# Mutating a nanobody against RaiA

The target is the ribosome-associated translation inhibitor RaiA from Sphingobacteriales bacterium UPWRP_1: MKITIQSVQFTAAQPLLDFVERKVSKLGLYFDRITDAEVYLTLDNKSSHIKDKVAKIKLNLPGEQMIATETNKVFEEAVDAAVESLKKQIERYKDKIRQQ

Starting nanobody, numbered sequentially along the chain: QVQLVESGGGLVQAGGSLRLSCTASGRTSSLRNMAWFRQAPGKERDRVSAIFLSSDATWYHDSVKGRFTISRDNAKNTVYLQMNSLKPEDTAVYYCAARDYYGVGRSGKYAYWGQGTQVTVSS

Backbone model:
């Protein structure tokens, strides 16, 4: 699974990149049909100053795409929430293909 | 102990391309990720791109995304930086750097550094 991490208009510190890489690569172990993942880390300047860290994770599968976007006070919490949302989408997808 | 050797720098006209190479030797099995940094005269050293050696996960600085591509060849312990659509602002000394799994805490500091290779982009 190929992972691309982008920090839009800021330079993500290496420990944040380590966290993202660890959490997202575990999704590849969780569901082996994922071909690649795109992670976007952004600062939302127009939202509340309390929760302004946005994580968007886009998973590509053969013929399918899954996206989760979460906002929090820190990037790590937003990434965790996005990963949990994607796990639920994966389970729904697995249920869907099992009923065919 | 890890040694890093860069190559591929040079002089190129704006709009041109260069490919930098960094070969690692020594105890390379402990390495977690490698990165390219650059330092222009009078500027701080900035991380340009990074790659995780276990997953091939990549990161790019905003100033280079879409133009630069980091990649590696496991068989040769080599990391590449393909630099396309070069601009005069890309002029800098480019350094290969690496960090291992056993580094101090979560500092994110790079323990191993090459000697650097000059990239000069003329207008």

Every structure and binding effect here is a computer prediction rather than a measurement.

## 1. F52Y

In the starting nanobody, F52 of CDR2 rests against the target's L17, D18 and E21. In which direction does F52Y shift predicted affinity?

Upward. Tyrosine keeps that packing and adds hydrogen bonds to the target's Q14 and D18, including the D18 backbone. A ring tipped with a hydroxyl probably suits a helix face that mixes leucine with polar side chains. This mutant becomes the parent, the design on which further mutations are made.

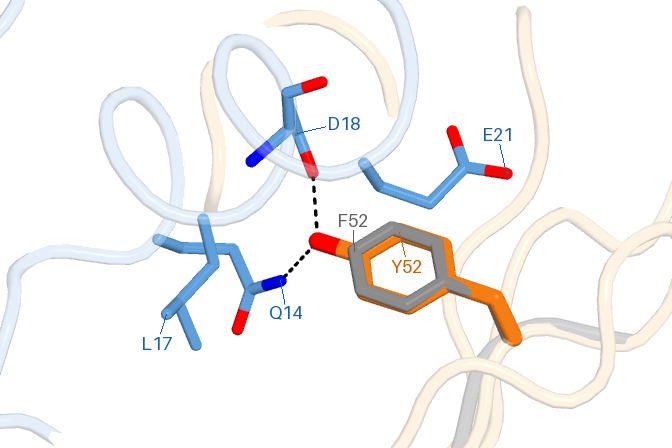
F52Y beside the target's Q14, L17, D18 and E21, with the old side chain gray, the new one orange and target residues blue. Dashes in these pictures mark polar contacts in a single prediction; only those that persist from model to model count as bonds in the text.

## 2. Y52R

The binder's Y52 now both packs against the target helix and hydrogen-bonds to Q14 and D18. Would Y52R help or hurt the modelled interaction?

It hurts badly, and no reliable pose emerges. Arginine might seem a natural partner for the target's acidic D18 and E21, but charge apparently cannot replace a flat ring lying against the helix. Y52 stays.

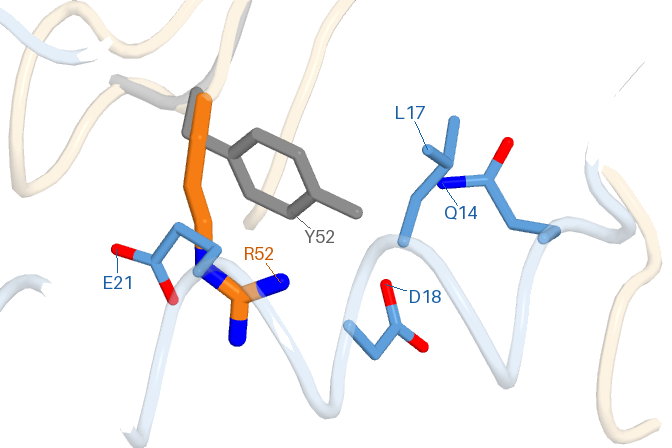
Y52R laid onto the parent's pose, with the target's Q14, L17, D18 and E21.

## 3. Y101K

Y101, in CDR3, has no consistent contact with the target. Is predicted binding lost with Y101K?

No, it is about the same. Lysine makes no lasting contact either, which suggests that this side chain lies outside the interface. With nothing gained, the parent keeps Y101.

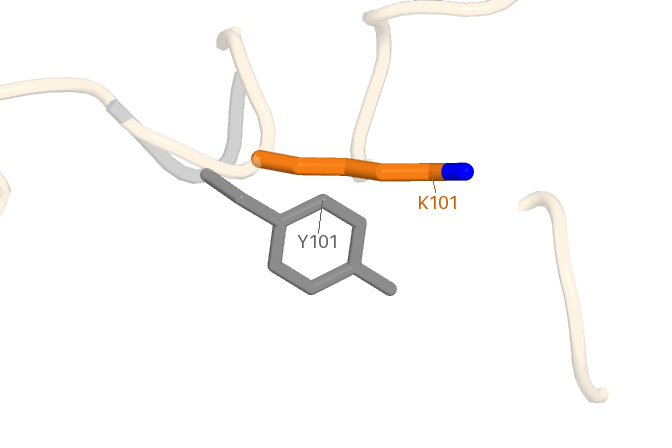
Y101K, with no target residue close enough to draw.

## 4. V104Y

V104, also in CDR3, makes no stable contact with RaiA. Would the V104Y mutant be expected to bind better or worse than the parent?

Better. Tyrosine lies against the target's D18 and hydrogen-bonds to its backbone and to E21. The longer side chain seems to span a gap that valine cannot, bringing a hydrogen-bond donor to an acidic patch. V104Y joins F52Y in the parent.

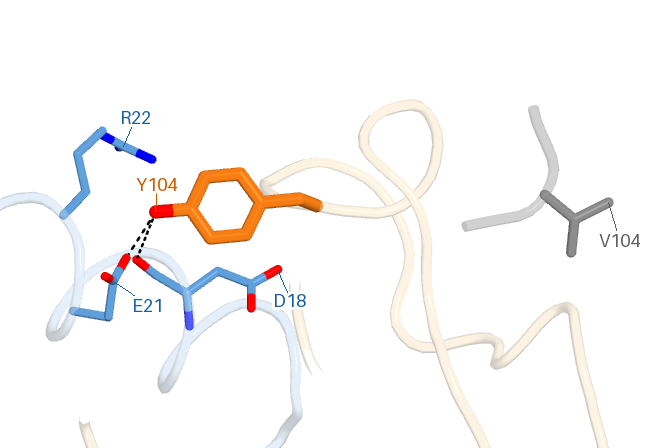
V104Y near the target's D18, E21 and R22, with the old binder laid onto the new pose.

## 5. D56G

D56, in CDR2, only grazes the target's I3. True or false: D56G would cost the nanobody some of its predicted binding.

False; it gains. Glycine also just grazes I3, so the contacts do not explain the improvement. Its flexibility may ease the turn leading to the binder's T58, whose backbone pairs with the target strand at I3 and I5. Shedding a negative charge near the target's acidic helix could also help. The parent is now F52Y/V104Y/D56G.

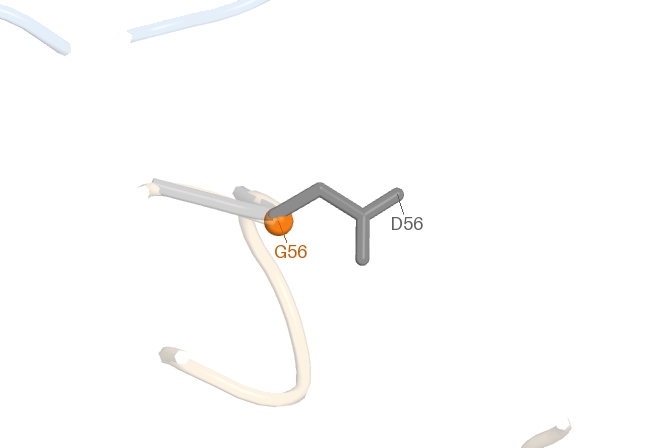
D56G, with no target residue near enough to show.

## 6. S55I

Next door in CDR2, S55 hydrogen-bonds to the target's E21. Would you expect S55I to help the nanobody engage RaiA?

No, it should hinder engagement severely, and the complex cannot be modelled with confidence. Isoleucine has no hydroxyl to offer the glutamate, and its branched hydrocarbon probably crowds a spot suited to something small and polar. S55 is retained.

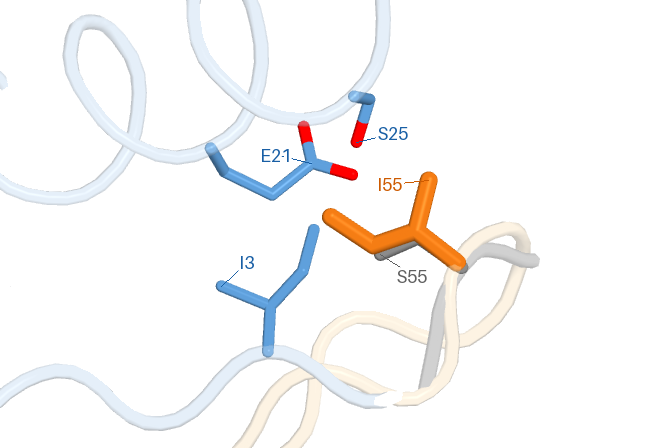
S55I placed on the parent's pose, with the target's I3, E21 and S25.

## 7. Y110R

Y110, in CDR3, leans on the target's Q14 and hydrogen-bonds to it. Predict which way Y110R moves affinity.

Downward; affinity likely drops sharply. Arginine finds no stable partner, and the binder's Y104 also loses its hold on the target's D18 and E21. Y110 may therefore help position the CDR3 loop as well as gripping Q14. The parent is unchanged.

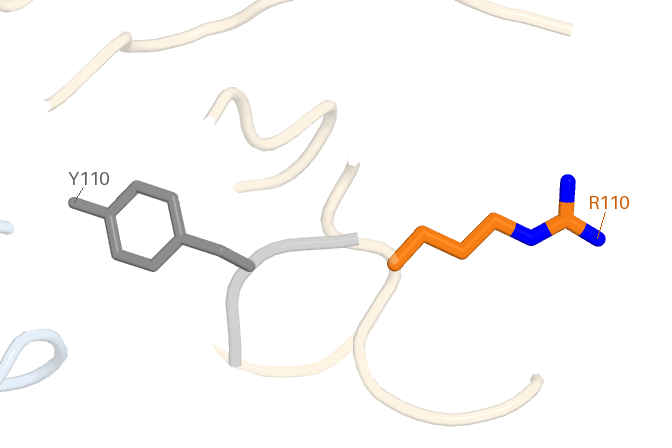
Y110R with the old binder laid onto the new pose and no target residue within drawing range.

## 8. Y110I

The parent's Y110 offers the target's Q14 both a ring and a hydrogen bond. Does Y110I help or hurt in the prediction?

It hurts greatly, leaving no trustworthy pose. Isoleucine is hydrophobic but shorter, branched and without a polar tip, so it probably reproduces neither contact. The mutation is dropped.

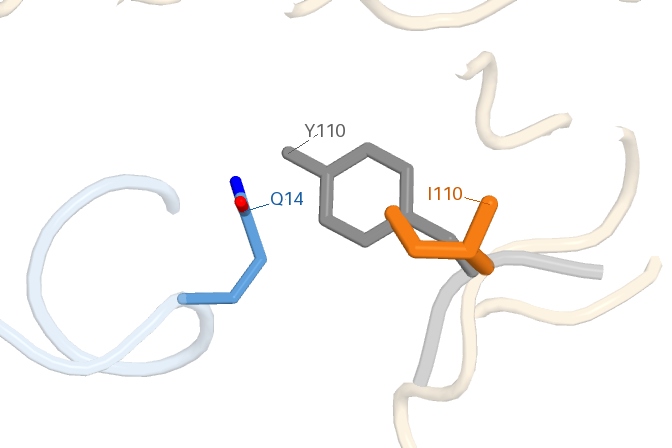
Y110I beside the target's Q14.

## 9. Y104R

The binder's Y104 packs against the target's D18 and hydrogen-bonds to that residue's backbone and to E21. Is binding predicted to be lost with Y104R?

Yes, it declines. Arginine settles on neither acid, and the neighbouring G105 loses its backbone hydrogen bond to D18. The binder's R32 picks up packing and a salt bridge with D18, but these do not compensate. As at position 52, this acidic surface seems to prefer tyrosine to a flexible cation, and Y104 stays.

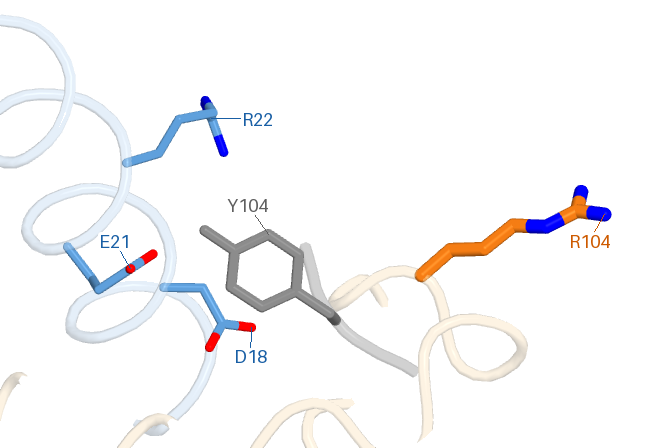
Y104R with the target's D18, E21 and R22.

## 10. N33H

N33, in CDR1, only brushes the target's Q14. Should the N33H mutant bind better or worse than the parent?

Far worse, according to the prediction, which yields no dependable pose. So light a contact does not account for the loss. Asparagine may occupy a tight space among the binding loops, where a ring does not fit. The parent keeps N33.

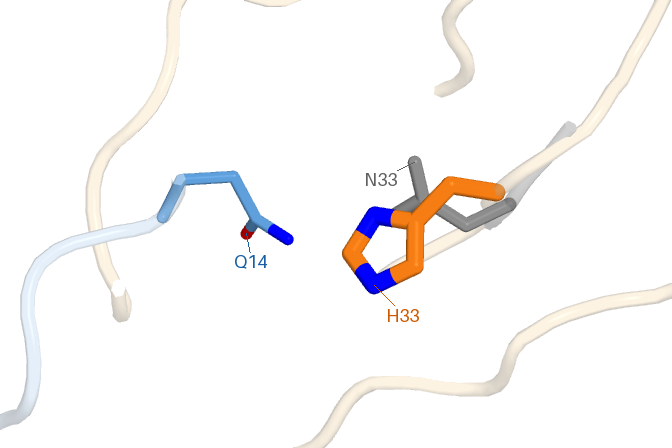
N33H superimposed on the parent's pose, with the target's Q14.

## 11. N33Y

The same binder residue, N33, sits at the fringe of the target's Q14. True or false: N33Y would reduce predicted binding.

True, and by a large margin; again no convincing complex forms. Tyrosine helps at positions 52 and 104, but a second failure with a ring here supports the idea that room is limited. This mutant is set aside.

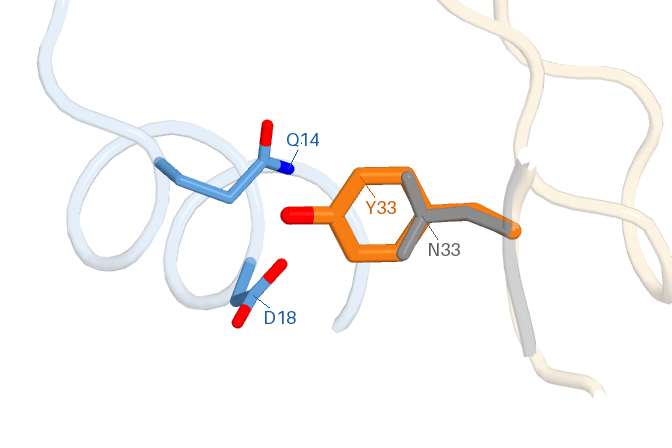
N33Y laid onto the parent's pose, with the target's Q14 and D18.

## 12. W59T

W59, in CDR2, covers the target's I5, T11 and L17 and hydrogen-bonds to S7. Would you expect W59T to help engagement?

No, it should hinder it. Threonine packs against I5 and hydrogen-bonds to its backbone, but no longer reaches S7, T11 or L17. The binder's Y104 lets go of the helix, and new contacts from its R32 to D18 and its Y60 backbone to Q6 do not make up the difference. Tryptophan's broad ring probably matters because it spans the target's strand, loop and helix. W59 remains.

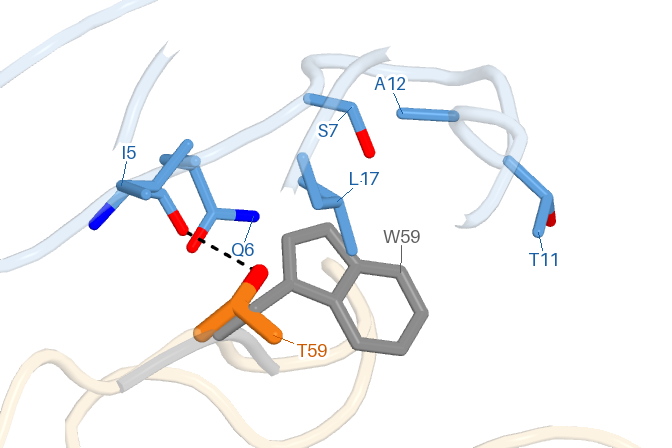
W59T among the target's I5, Q6, S7, T11, A12 and L17.

## 13. Y110F

The parent's Y110 meets the target's Q14 through packing and a hydrogen bond. In which direction does Y110F, which removes only the hydroxyl, shift predicted affinity?

Steeply downward. Phenylalanine still packs against Q14, and the binder's S55 gains packing on E21, but the hydrogen bond to Q14 is gone. Such a small chemical change points to the hydroxyl as central to this position. Y110 is kept.

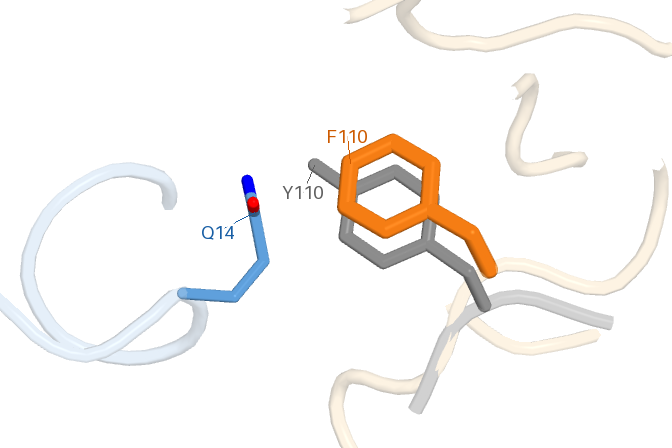
Y110F next to the target's Q14.

## 14. Y110M

Consider again the binder's Y110, packed against and hydrogen-bonded to the target's Q14. Would Y110M help or hurt the computed interaction?

It hurts a great deal. Methionine scarcely reaches Q14, the binder's Y104 loses its hydrogen bonds, and framework R47 loses its bond to the target's A12 backbone. Added packing by the binder's R32, R47 and S55 is no rescue. A flexible, nonpolar chain apparently cannot hold this region in register, so the parent stands.

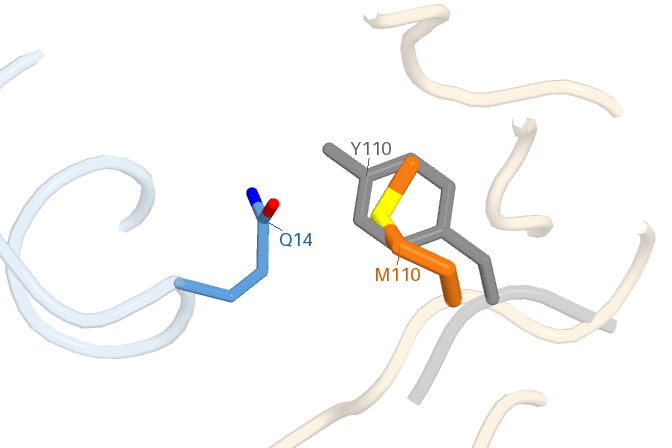
Y110M and the target's Q14.

## 15. Y110H

Histidine, like the Y110 that rests on and bonds to the target's Q14, has a ring with polar atoms. Is predicted binding lost with Y110H?

Yes, heavily. Histidine packs against Q14 without hydrogen-bonding to it, perhaps because it is too short. The binder's Y104 and G105 lose their hydrogen bonds to the helix, while its R32 pairs with D18. Tyrosine stays, seemingly for its combination of ring, reach and hydroxyl.

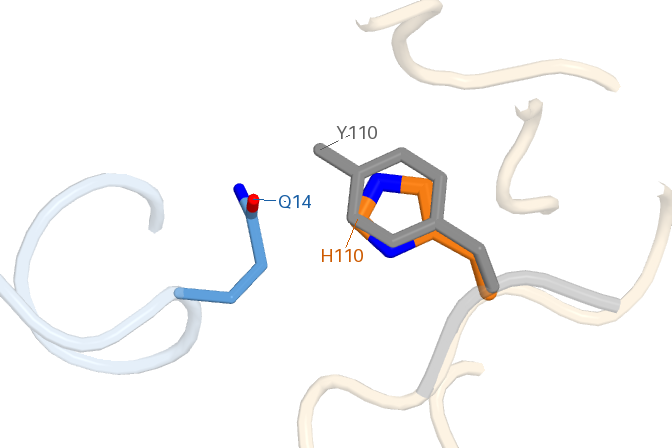
Y110H alongside the target's Q14.

## 16. W59M

The binder's W59 touches the target's I5, T11 and L17 and hydrogen-bonds to S7. Would the W59M mutant be predicted to bind better or worse than the parent?

Worse. Methionine retains only the L17 contact. Elsewhere in the binder, Y52 slips off L17, Y104 loses its bond to the D18 backbone, D62 switches from Q9 to Q6, and R32 pairs with D18. Like threonine, methionine appears to fill only part of tryptophan's footprint. W59 is retained.

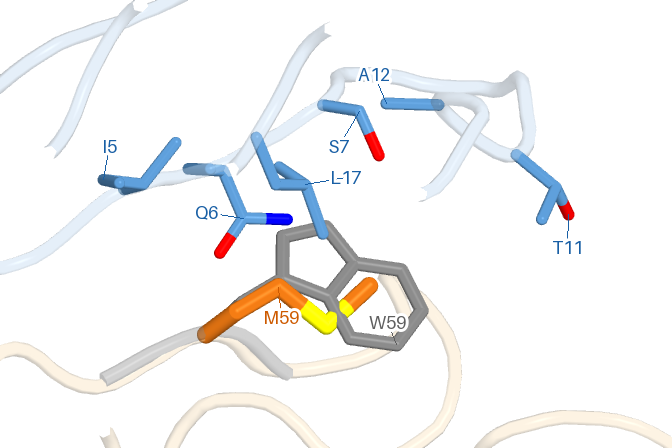
W59M with the target's I5, Q6, S7, T11, A12 and L17.

## 17. G105K

G105, in CDR3, hydrogen-bonds through its backbone to the target's D18. True or false: G105K would cost some predicted binding.

True, and the loss is large. Lysine makes no lasting contact, and the adjacent Y104 loses its hydrogen bonds to the target's D18 and E21. The loop probably needs glycine's small size or backbone freedom to approach the helix. G105 stays.

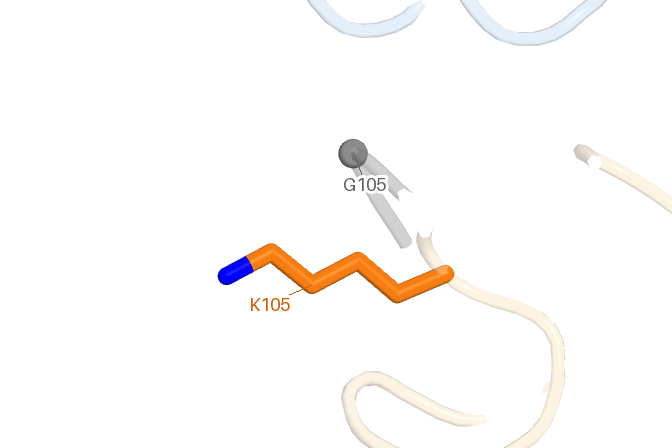
G105K with the old binder laid onto the new pose and no target residue close enough to draw.

## 18. N33S

The binder's N33 makes only glancing contact with the target's Q14. Would you expect the smaller side chain of N33S to help engagement?

No, it should hinder it, though less than histidine or tyrosine. Serine still brushes Q14, but the binder's Y104 loses its grip on D18 and E21, while its R32 and A57 gain contacts with those acids. Since both larger and smaller replacements fare worse, asparagine may support the loop arrangement through a close fit. The parent keeps it.

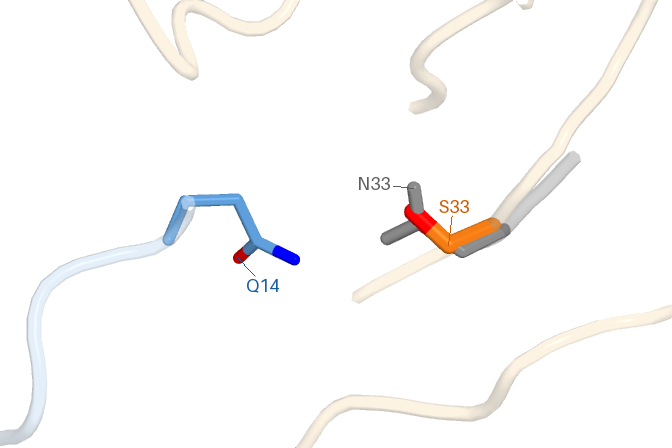
N33S near the target's Q14.

## 19. G108F

G108, in CDR3, lightly touches the target's Q14 and P15. Predict the direction in which G108F shifts affinity.

Downward; affinity likely falls a long way. Phenylalanine does pack against both residues, and the binder's R32 and T58 gain contacts. However, its Y104 comes away from the target's D18, and its D62 loses a hydrogen bond to the Q9 backbone. The added bulk probably shifts the binder out of a better fit, and the mutation is not kept.

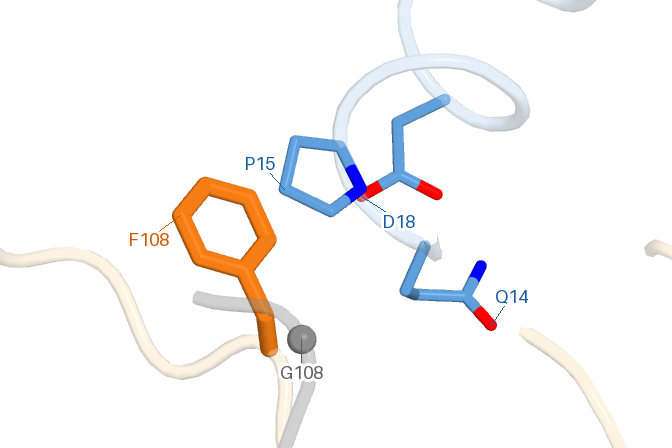
G108F with the target's Q14, P15 and D18.

## What RaiA wants from a binder

The best design is F52Y/D56G/V104Y, which has a confidently modelled interface and is predicted to bind far better than the starting nanobody: QVQLVESGGGLVQAGGSLRLSCTASGRTSSLRNMAWFRQAPGKERDRVSAIYLSSGATWYHDSVKGRFTISRDNAKNTVYLQMNSLKPEDTAVYYCAARDYYGYGRSGKYAYWGQGTQVTVSS

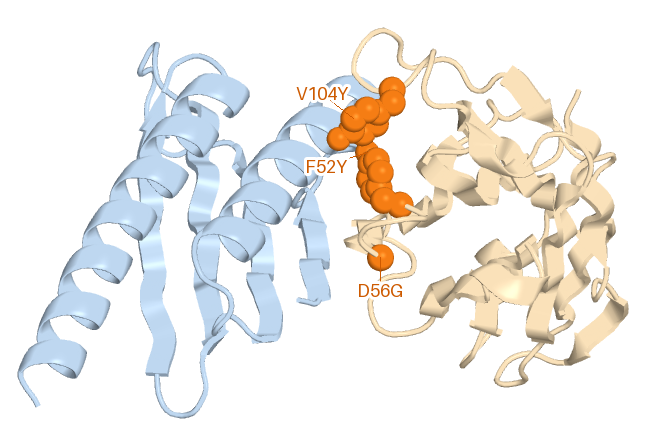
The final complex, with the target pale blue, the binder pale orange and side chains that differ from the start as orange spheres.

On the target helix carrying Q14, L17, D18 and E21, the predictions favor side chains that pack and hydrogen-bond together: tyrosine at binder positions 52, 104 and 110. They also favor the binder's small, polar S55 beside E21, and its W59 spanning the target's I5, S7, T11 and L17. Glycine is preferred at binder positions 56, 105 and 108, and asparagine at 33, probably to preserve loop shape and fit.

Other contacts complete the modelled interface but were not tested by mutation. The binder's A57 and T58 lie along the target strand, R99 forms a salt bridge with D18, and framework residues R47, H61, D62 and K65 engage the stretch from Q6 to Q14.

The predictions argue against adding positive charge at binder positions 52, 104 or 105 simply because the helix is acidic. They also discourage bulk at 33, 55, 105 and 108, a smaller residue at 59, and every replacement tried for Y110, even phenylalanine. A new contact is not enough on its own: the salt bridge from the binder's R32 to D18 returns in several mutants with weaker predicted binding, usually as Y104 loses contacts with the helix.